# Side-chain swaps in an antibody Fv modelled against an acyl-homoserine-lactone synthase

The target was an acyl-homoserine-lactone synthase from Sphingomonadaceae, possibly one domain of the protein.

Target sequence: MIHITHGYALGDRAAATMFADRKRLFVDEMGWDVPVVADRYEIDQYDGPDATYIIARDADGDHIGSLRLLPTLGPHILGDLFPMLTGGAVPRGAAIREATRLCLPTRFDAAERTLLRNRLISAMVDHALDAGITTLTGVVSRAFRDKLMRMGWRGTPLGPPAPIGEMELAAFRIEIDAATPALLAATGIYVPATITAAAPVAVAA

Starting Fv: VH: QVQLVQSGAEVKKPGASVKVSCKASGYDFIYAYMHWVRQAPGQGLEWMGEIEVSDDETNYNEKFKSRVTMTRDTSTSTVYMELSSLRSEDTAVYYCARSSVLFYFDLWGQGTTVTVSS VL: DIQMTQSPSSLSASVGDRVTITCRASQGIYFFLAWYQQKPGKAPKLLIYSTKNLQTGVPSRFSGSGSGTDFTFTISSLQPEDIATYYCQQYKKTPLTFGQGTKLEIK

The two are predicted to dock like this:
Amino acid sequence: MIHITHGYALGDRAAATMFADRKRLFVDEMGWDVPVVADRYEIDQYDGPDATYIIARDADGDHIGSLRLLPTLGPHILGDLFPMLTGGAVPRGAAIREATRLCLPTRFDAAERTLLRNRLISAMVDHALDAGITTLTGVVSRAFRDKLMRMGWRGTPLGPPAPIGEMELAAFRIEIDAATPALLAATGIYVPATITAAAPVAVAA
Amino acid sequence: QVQLVQSGAEVKKPGASVKVSCKASGYDFIYAYMHWVRQAPGQGLEWMGEIEVSDDETNYNEKFKSRVTMTRDTSTSTVYMELSSLRSEDTAVYYCARSSVLFYFDLWGQGTTVTVSS
Amino acid sequence: DIQMTQSPSSLSASVGDRVTITCRASQGIYFFLAWYQQKPGKAPKLLIYSTKNLQTGVPSRFSGSGSGTDFTFTISSLQPEDIATYYCQQYKKTPLTFGQGTKLEIK
């Protein structure tokens, strides 16, 4: 089941297991040089009340896949860390969100991860339409940007790929409108998903 | 109100064991970490370890690992720390402290004085 | 293990003074640093988390800054109730470690 939340609550099981899975994927497996708490949780400076989380959970409430949306009028990854990928023309706007931290844990096989990816992308598009978000931006590997450009939606490179450390990174924008679900369906990506608005979570005072 | 209430002061002889309790109230006990931090007289703070309350998983500071056991009782919202083979240098105030996945401590118990004397 | 070194070990200042305490980590800890105040006979009290964020109810005269290995805690205008020992604590890596403390007294 996919849930969308604004920020995360201390003691939230889905958030805690998401941050643990992000550590396993991005740090242990991919070798990213990103912040880690107590050798256990990948939590960066953009995690907090301004972030939107799209989280798939299993029947026990544990994280099985996620992504994070950041507002572009405040601090975000493309603007703060990788503006050179756009030649300095970073997209910013009230209707623009940066898609970050797509986490598909490798304990699932390739077919399961592809289905989860498609469900998460579909939920992100549905959320964007509901929230009046007209543009998604991001920084990904060159290979993953190429995949995004082939999904049928209105994607545009924001600049040439650049080597950063041992990675080749690339920036993109994707225009979102009422046609987007159909464009993604034509390439087999769009899967209507049940989206439950975040329930109030009890937070220890 | 949100609080951690610890058991009372203990006086022990060298070689004995001590078990300190920490009872939580006013928040969802299951979805937090409980840590133990001690402070010898006139000294700083020393982290001893933590227990993840939901799954009973522990992680101990190597300095104490052979002598410390942390447990929890979810029916009473209580965490316990037991330190065995006590020595005079174990004389300290022992605090329980709560955290989330960010391991800073926003709530502390009142402390339990443990005195180890021959 | 990550060692946290505070400076100075003790400090005496007048009411109204700006007070600065530093904390150095033996290796990079990103922004995973907290500051605590401890008064005699009391448990520590969280003042600042994630380097610079004030805990709810903490007066705005307290602040923190820094990144990586070098961190600073500041009281902009010292008050009589600020007599205490102050500790930094890193949470990048277990074992979690504290600085040795800075005892602050009023002249």
């Amino acid at each position: 089941m996919i849930h969308i939340t604004h920020g995360y609550a201390l003691g939230d099981r889905a958030a805690a297991t998401m941050f643990a899975d992000r550590k396993r994927l991005f740090v242990d497996e991919m070798g990213w040089d990103v912040p880690v708490v107590a050798d256990r949780y990948e939590i960066d400076q953009y995690d907090g009340p301004d972030a939107t989380y799209i989280i798939a959970r299993d029947a026990d409430g544990d994280h099985i896949g996620s992504l994070r949306l950041l507002p572009t009028l405040g601090p975000h990854i493309l603007g703060d860390l990788f503006p050179m990928l756009t030649g300095g023309a970073v997209p910013r706007g009230a209707a623009i969100r940066e898609a970050t931290r797509l986490c598909l844990p490798t304990r699932f096989d390739a077919a399961e991860r592809t289905l989860l990816r498609n469900r998460l992308i579909s939920a992100m598009v549905d959320h964007a339409l509901d929230a009046g978000i007209t543009t998604l931006t991001g920084v990904v590997s060159r290979a993953f940007r190429d995949k995004l450009m082939r999904m049928g939606w209105r994607g545009t490179p924001l600049g040439p790929p650049a080597p950063i450390g041992e990675m080749e990174l690339a920036a993109f924008r994707i225009e979102i409108d009422a046609a987007t679900p159909a464009l993604l369906a034509a390439t087999g990506i769009y899967v209507p998903a049940t989206i439950t608005a975040a329930a109030p979570v009890a937070v220890a005072a | 109100q949100v609080q951690l209430v610890q058991s009372g002061a203990e006086v022990k002889k060298p070689g004995a064991s001590v078990k300190v309790s920490c009872k939580a109230s006013g928040y969802d006990f299951i979805y937090a970490y409980m840590h133990w931090v001690r402070q010898a007289p006139g000294q700083g703070l020393e982290w001893m370890g933590e227990i993840e309350v939901s799954d009973d998983e522990t992680n101990y500071n190597e300095k104490f690992k052979s002598r410390v056991t942390m447990t929890r009782d979810t029916s009473t919202s209580t965490v316990y720390m037991e330190l065995s083979s006590l020595r005079s240098e174990d004389t300290a105030v022992y605090y329980c402290a709560r955290s989330s996945v960010l391991f800073y401590f926003d709530l502390w118990g009142q402390g339990t004085t443990v005195t180890v004397s021959s | 293990d990550i060692q946290m070194t505070q400076s100075p070990s003790s400090l005496s200042a007048s009411v109204g003074d700006r007070v600065t305490i530093t904390c150095r980590a033996s290796q990079g800890i990103y922004f995973f640093l907290a500051w605590y105040q401890q008064k005699p006979g009391k448990a520590p009290k969280l003042l600042i988390y994630s380097t610079k964020n004030l805990q709810t109810g903490v007066p705005s005269r307290f602040s923190g800054s820094g990144s990586g290995t070098d961190f600073t805690f500041t009281i902009s205008s010292l008050q009589p109730e600020d007599i205490a020992t102050y500790y930094c604590q890193q949470y990048k890596k277990t074992p979690l470690t504290f600085g040795q403390g800075t005892k602050l007294e009023i002249k």

The site consisted mainly of loop residues in the target's D33–Q45 stretch, together with L10, G11 and the helical R13 and A16. The light chain lay along D33–A38 and reached D44 and Q45. The heavy chain met L10–A16 and A38–I43, forming a salt bridge between H:E50 and R40.

Binder residues carry H: (heavy) or L: (light), numbered sequentially along each chain, and target residues have no prefix. Each mutant was compared with the baseline, the best design up to that point. All structures and binding effects were computed, not measured, and may be mistaken.

## 1. H:F103V + L:F32W + L:T94N

H:F103 in CDR-H3 rested against A38 and R40, L:F32 in CDR-L1 covered P35–V37, and L:T94 in CDR-L3 grazed A38 and D39. Together, the swaps hurt predicted binding severely. No reliable pose emerged, and the loss could not be assigned to any one swap.

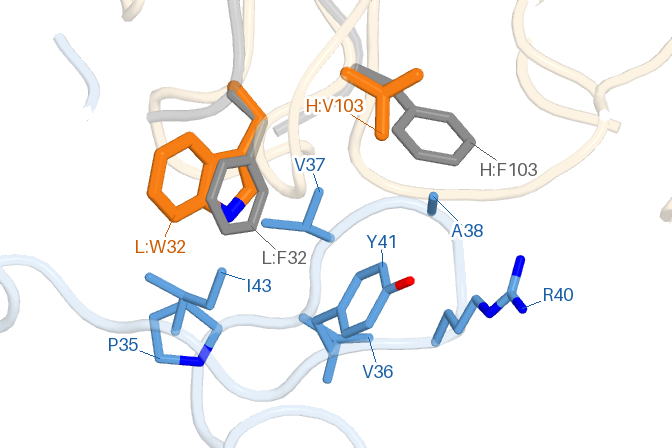
L:F32W and H:F103V near P35–A38 and R40, with old side chains gray, new ones orange and target residues blue. Here and below, any dashes link polar atoms that lie close in one sampled model; some don't hold up in repeat predictions, and the text doesn't count them.

## 2. H:N59I

H:N59 in CDR-H2 made only light contact with R40. With isoleucine there, modelled binding became much worse. H:I59 lay against R40, and H:E52 gained a salt bridge to it. These gains did not explain the result, although a nonpolar group may be a poor neighbour for that charge.

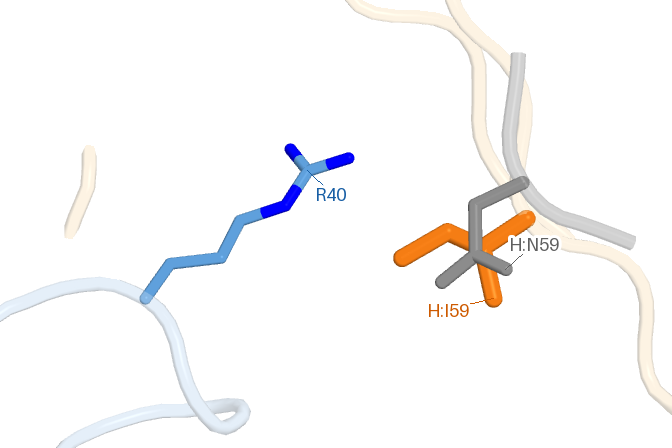
H:N59I beside R40.

## 3. H:Y27V + L:Y91I + L:K93Y

H:Y27 in CDR-H1 had no lasting target contact. In CDR-L3, L:Y91 formed a backbone-to-backbone hydrogen bond with A38, and L:K93 brushed A38 and D39. Per the model, the combination probably lowered affinity sharply. The complex could not be placed with confidence. Removing the rings may have unsettled the loops, but no swap was tested alone.

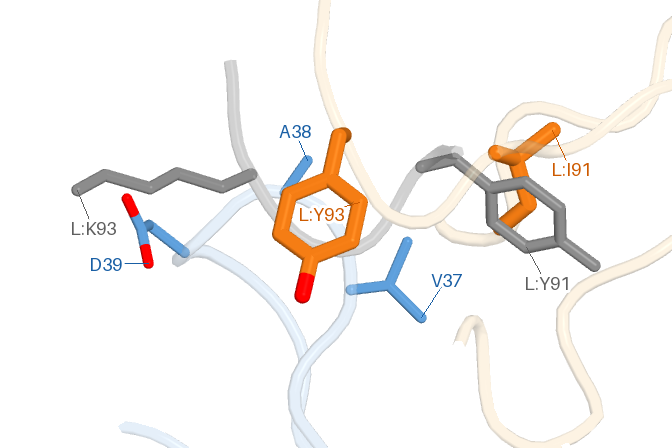
L:Y91I and L:K93Y near V37, A38 and D39.

## 4. L:T94I

L:T94 sat at the fringe of A38 and D39. The swap left the Fv about equally good as a predicted binder. L:I94 contacted A38 and hydrogen-bonded to D39 through its backbone, while H:Y33 lost its packing against Y41. The gains and the loss may have cancelled.

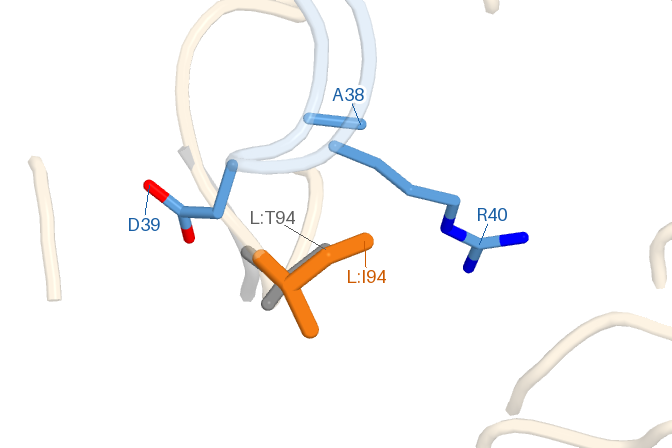
L:T94I beside A38, D39 and R40.

## 5. H:V101Y

H:V101 in CDR-H3 nestled against A16, Y41 and I43. The computed call on tyrosine was far worse. The ring added contacts with Y8, L10 and F19 and a hydrogen bond to the A9 backbone, while H:Y33 no longer packed against Y41. Tyrosine may have been too bulky for a hydrophobic spot that valine already fitted.

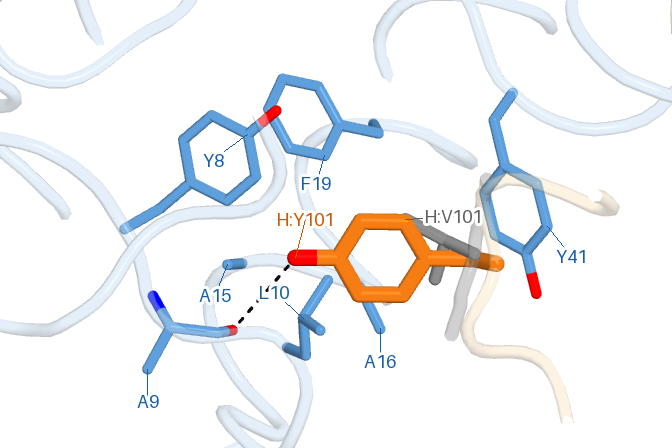
H:V101Y among Y8, A9, L10, A16, F19 and Y41.

## 6. H:Y33W + H:F103S + L:K93R

H:Y33 in CDR-H1 hydrogen-bonded to R40 and Y41 and leaned on Y41. H:F103 contacted A38 and R40, and L:K93 skimmed A38 and D39. The set did heavy damage to predicted binding. H:W33 kept the bond to Y41 but only rested against R40, H:S103 scarcely reached V37 and A38, and L:R93 remained peripheral. Lost aromatic packing and the lost bond to R40 were both plausible causes.

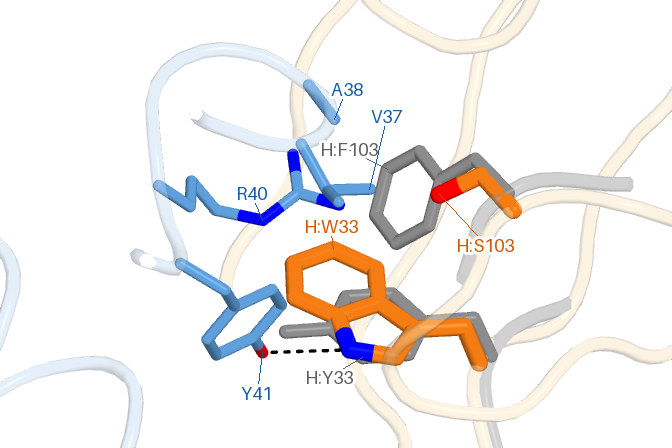
H:Y33W and H:F103S near V37, A38, R40 and Y41.

## 7. H:Y31N

H:Y31 in CDR-H1 lay against G11 and R13. With asparagine in its place, modelled binding improved, and the mutant became the baseline. H:N31 touched the same residues only lightly, so added contact did not explain the gain. A small polar side chain may have fitted this edge more comfortably than a ring.

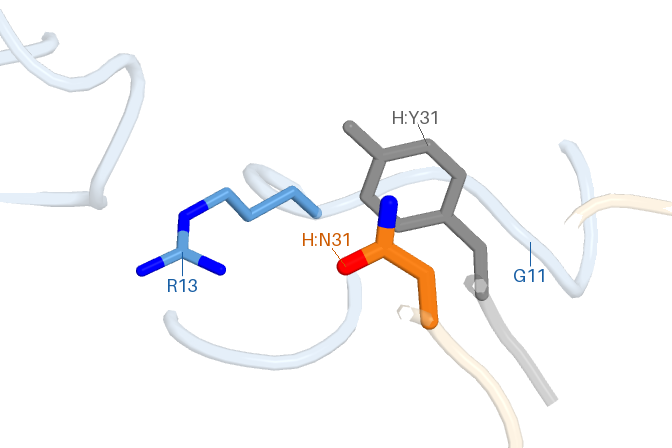
H:Y31N beside G11 and R13.

## 8. H:F103Q

In the new baseline, H:F103 packed against A38. According to the model, glutamine probably reduced affinity greatly. No dependable pose was found. This isolated swap suggested a need for a large nonpolar side chain here, consistent with the earlier mutants containing valine or serine.

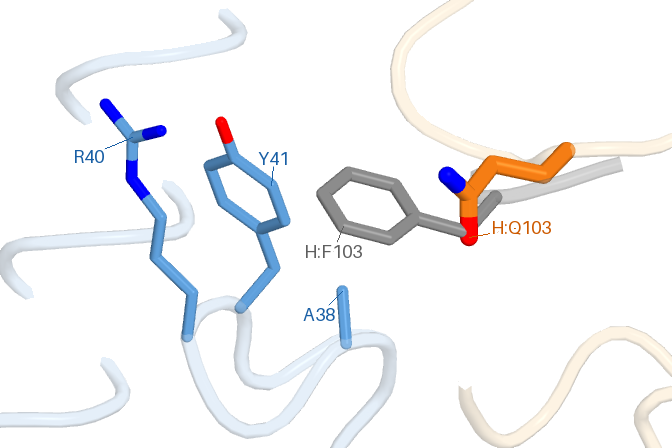
H:F103Q near A38, R40 and Y41.

## 9. L:F31Y

L:F31 in CDR-L1 sat against P35, D44 and Q45. Adding a hydroxyl left the Fv a much weaker predicted binder. L:Y31 kept those contacts and hydrogen-bonded to the backbone of I43, D44 and Q45, while H:N31 settled against G11. The contacts did not account for the decline, though burying a hydroxyl can cost more than its bonds repay.

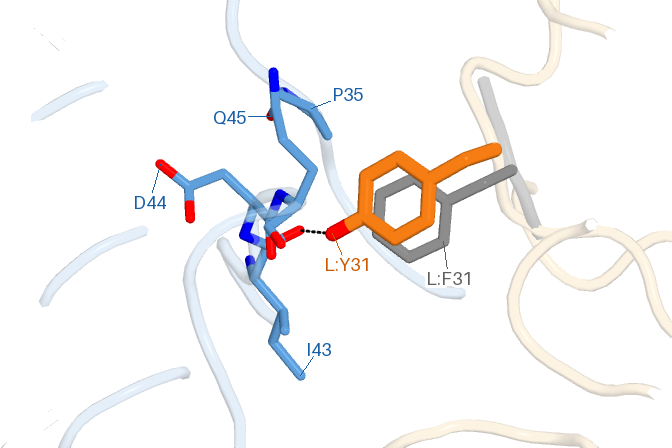
L:F31Y beside P35, I43, D44 and Q45.

## 10. H:N31D + H:L102I + L:F32R

H:N31 grazed G11 and R13, H:L102 in CDR-H3 contacted I43, and L:F32 covered P35–V37. The predicted verdict on this combination was far worse. The model gave no trustworthy pose. Placing arginine on a hydrophobic stretch was a possible cause, inseparable here from the other swaps.

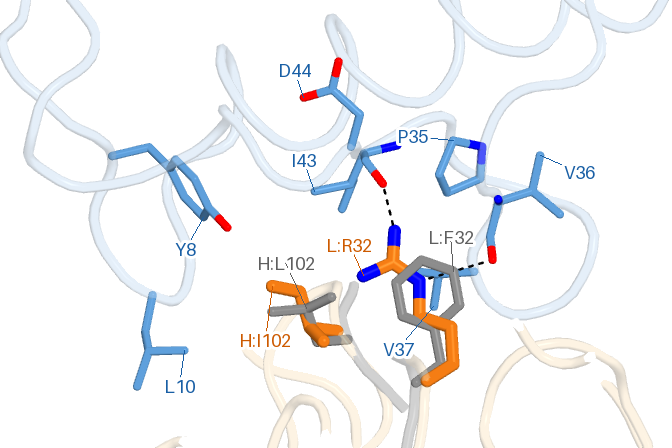
L:F32R and H:L102I near P35–V37 and I43.

## 11. L:K92H

L:K92 in CDR-L3 formed backbone-to-backbone hydrogen bonds with A38 and D39. Histidine helped predicted binding, and the swap was carried forward alongside H:Y31N. L:H92 preserved those bonds, packed against V36 and hydrogen-bonded to its backbone. The compact ring, offering both a flat face and polar nitrogens, probably suited this loop better than flexible lysine.

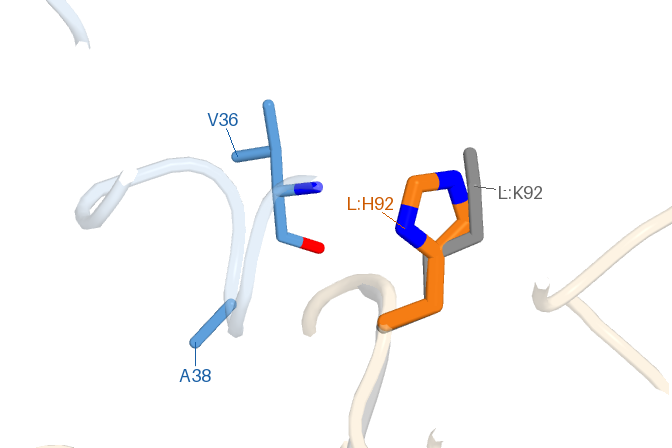
L:K92H beside V36 and A38.

## 12. H:L102Q + H:F103P + L:H92R

H:L102 contacted I43, H:F103 lay over V37 and A38, and L:H92 engaged V36, A38 and D39. With these swaps, computed binding got worse. H:Q102 kept I43 and gained a hydrogen bond to Y8, but H:P103 only brushed V37, and L:R92 retained just the backbone bond with A38. H:Y33 lost its packing against Y41, and L:Y30 lost its contacts with D33 and V34. The interface appeared to loosen across both chains, with no single swap identifiable as the cause.

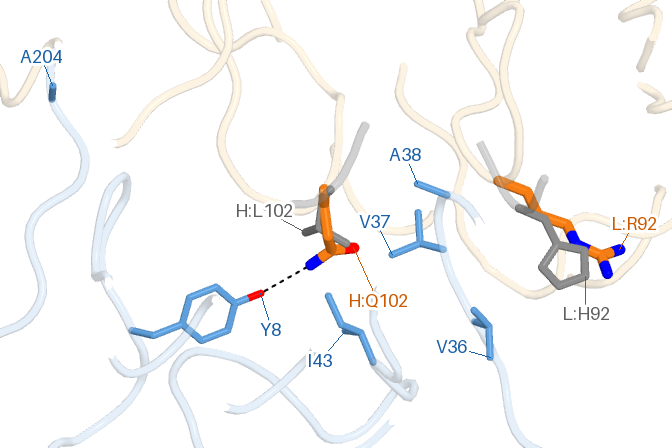
L:H92R and H:L102Q near Y8, V36–A38 and I43.

## 13. H:D28T

H:D28 in CDR-H1 had no persistent contact with the target. Per the model, threonine probably did little to affinity. H:T28 also stayed clear, which likely explained the tolerance. Elsewhere, H:F103 gained contact with Y41, and H:Y33 lost its hydrogen bond to R40.

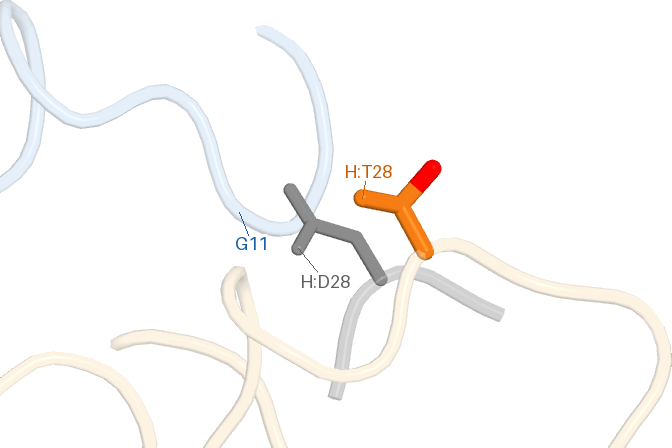
H:D28T near G11.

## 14. H:Y104W

H:Y104 in CDR-H3 did not steadily engage the target. Tryptophan left the Fv a comparable predicted binder. H:W104 just reached A204, while H:L102 gained contact with L10 and L:Y91 with V37. The position seemed too peripheral for a larger ring to matter.

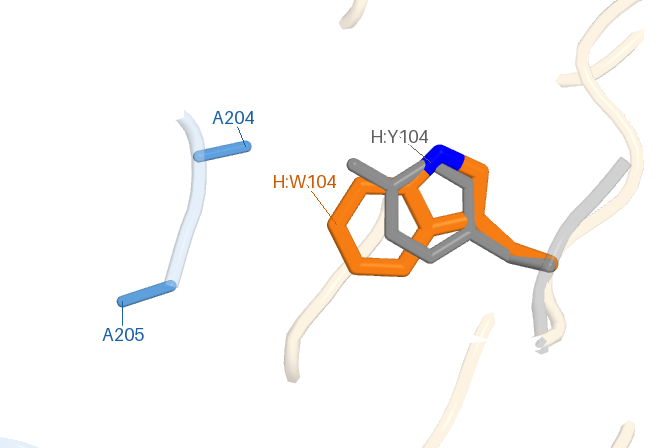
H:Y104W near A204 and A205.

## 15. H:V53A

H:V53 in CDR-H2 stood away from the target. The computed call on alanine was no real difference. H:A53 likewise made no lasting contact, which probably explained the result, although H:F103 now met R40 and L:Y30 hydrogen-bonded to the V34 backbone.

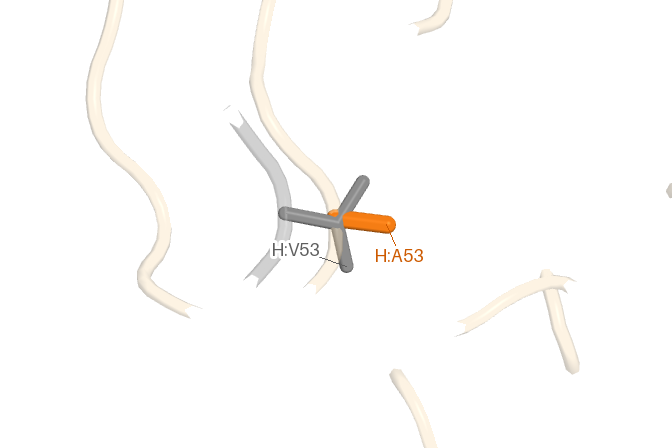
H:V53A, with no target residue close enough to be drawn.

## 16. H:L102I

H:L102 rested against I43. Its isomer hurt predicted binding. H:I102 made only glancing contact with Y8, V37 and I43. Because isoleucine branches nearer the backbone, it probably could not reproduce leucine's fit despite similar hydrophobicity.

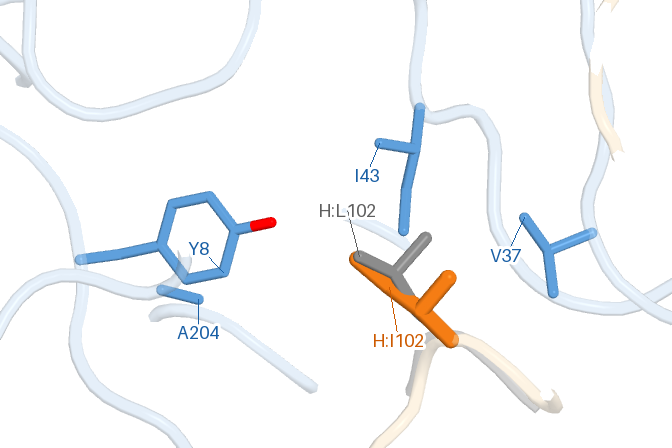
H:L102I near Y8, V37, I43 and A204.

## 17. H:A32F + H:S54R + L:F32L

Neither H:A32 in CDR-H1 nor H:S54 in CDR-H2 had steady target contact, while L:F32 covered P35–V37. With all three swapped, modelled binding improved, and the mutant became the baseline. H:F32 reached L10 and G11, and H:R54 lay against R13 despite their like charges. L:L32 kept only V37, which L:Y91 now also contacted, and H:F103 gained contact with R40. The added packing may have outweighed repulsion and the smaller light-chain footprint, but no swap could be credited individually.

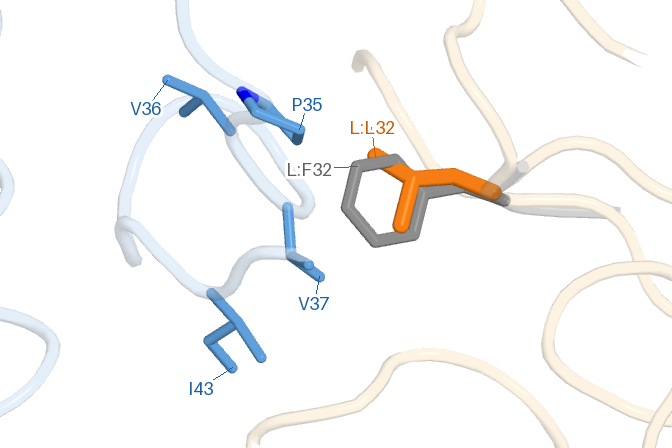
L:F32L beside P35, V36, V37 and I43.

## The resulting design

The best design overall was mutant 17, carrying H:Y31N + H:A32F + H:S54R + L:F32L + L:K92H. It was predicted to bind far better than the starting Fv, with a confidently modelled interface.

Final Fv: VH: QVQLVQSGAEVKKPGASVKVSCKASGYDFINFYMHWVRQAPGQGLEWMGEIEVRDDETNYNEKFKSRVTMTRDTSTSTVYMELSSLRSEDTAVYYCARSSVLFYFDLWGQGTTVTVSS VL: DIQMTQSPSSLSASVGDRVTITCRASQGIYFLLAWYQQKPGKAPKLLIYSTKNLQTGVPSRFSGSGSGTDFTFTISSLQPEDIATYYCQQYHKTPLTFGQGTKLEIK

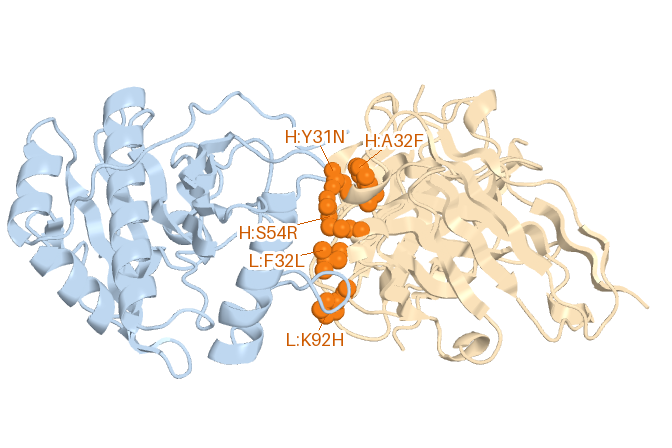
The whole final complex, with the target pale blue, the binder pale orange and side chains that differ from the start as orange spheres.

## What the predictions favored

The modelled interface centred on the target's P35–I43 stretch. The predictions favored closely fitted nonpolar side chains in CDR-H3: valine at H:101 against A16 and Y41, leucine at H:102 against I43, and phenylalanine at H:103 over V37, A38 and R40. In the light chain, they favored phenylalanine at L:31 and histidine at L:92, which added V36 to CDR-L3's backbone bonding with A38 and D39.

The best design also retained acidic H:E50 against R40, H:Y33 against Y41 and L:Y30 against D33–P35, though none was varied alone. Near G11, asparagine was preferred to tyrosine at H:31, while H:F32, H:R54 and L:L32 were supported only as a set. H:28, H:53, H:104 and L:94 tolerated the swaps tried.

The predictions argued against replacing the H:103 ring, against tyrosine at H:101 or L:31, and against isoleucine at H:59 or H:102. Extra contacts and hydrogen bonds often accompanied weaker predicted binding, so fit appeared to matter more than the amount of contact.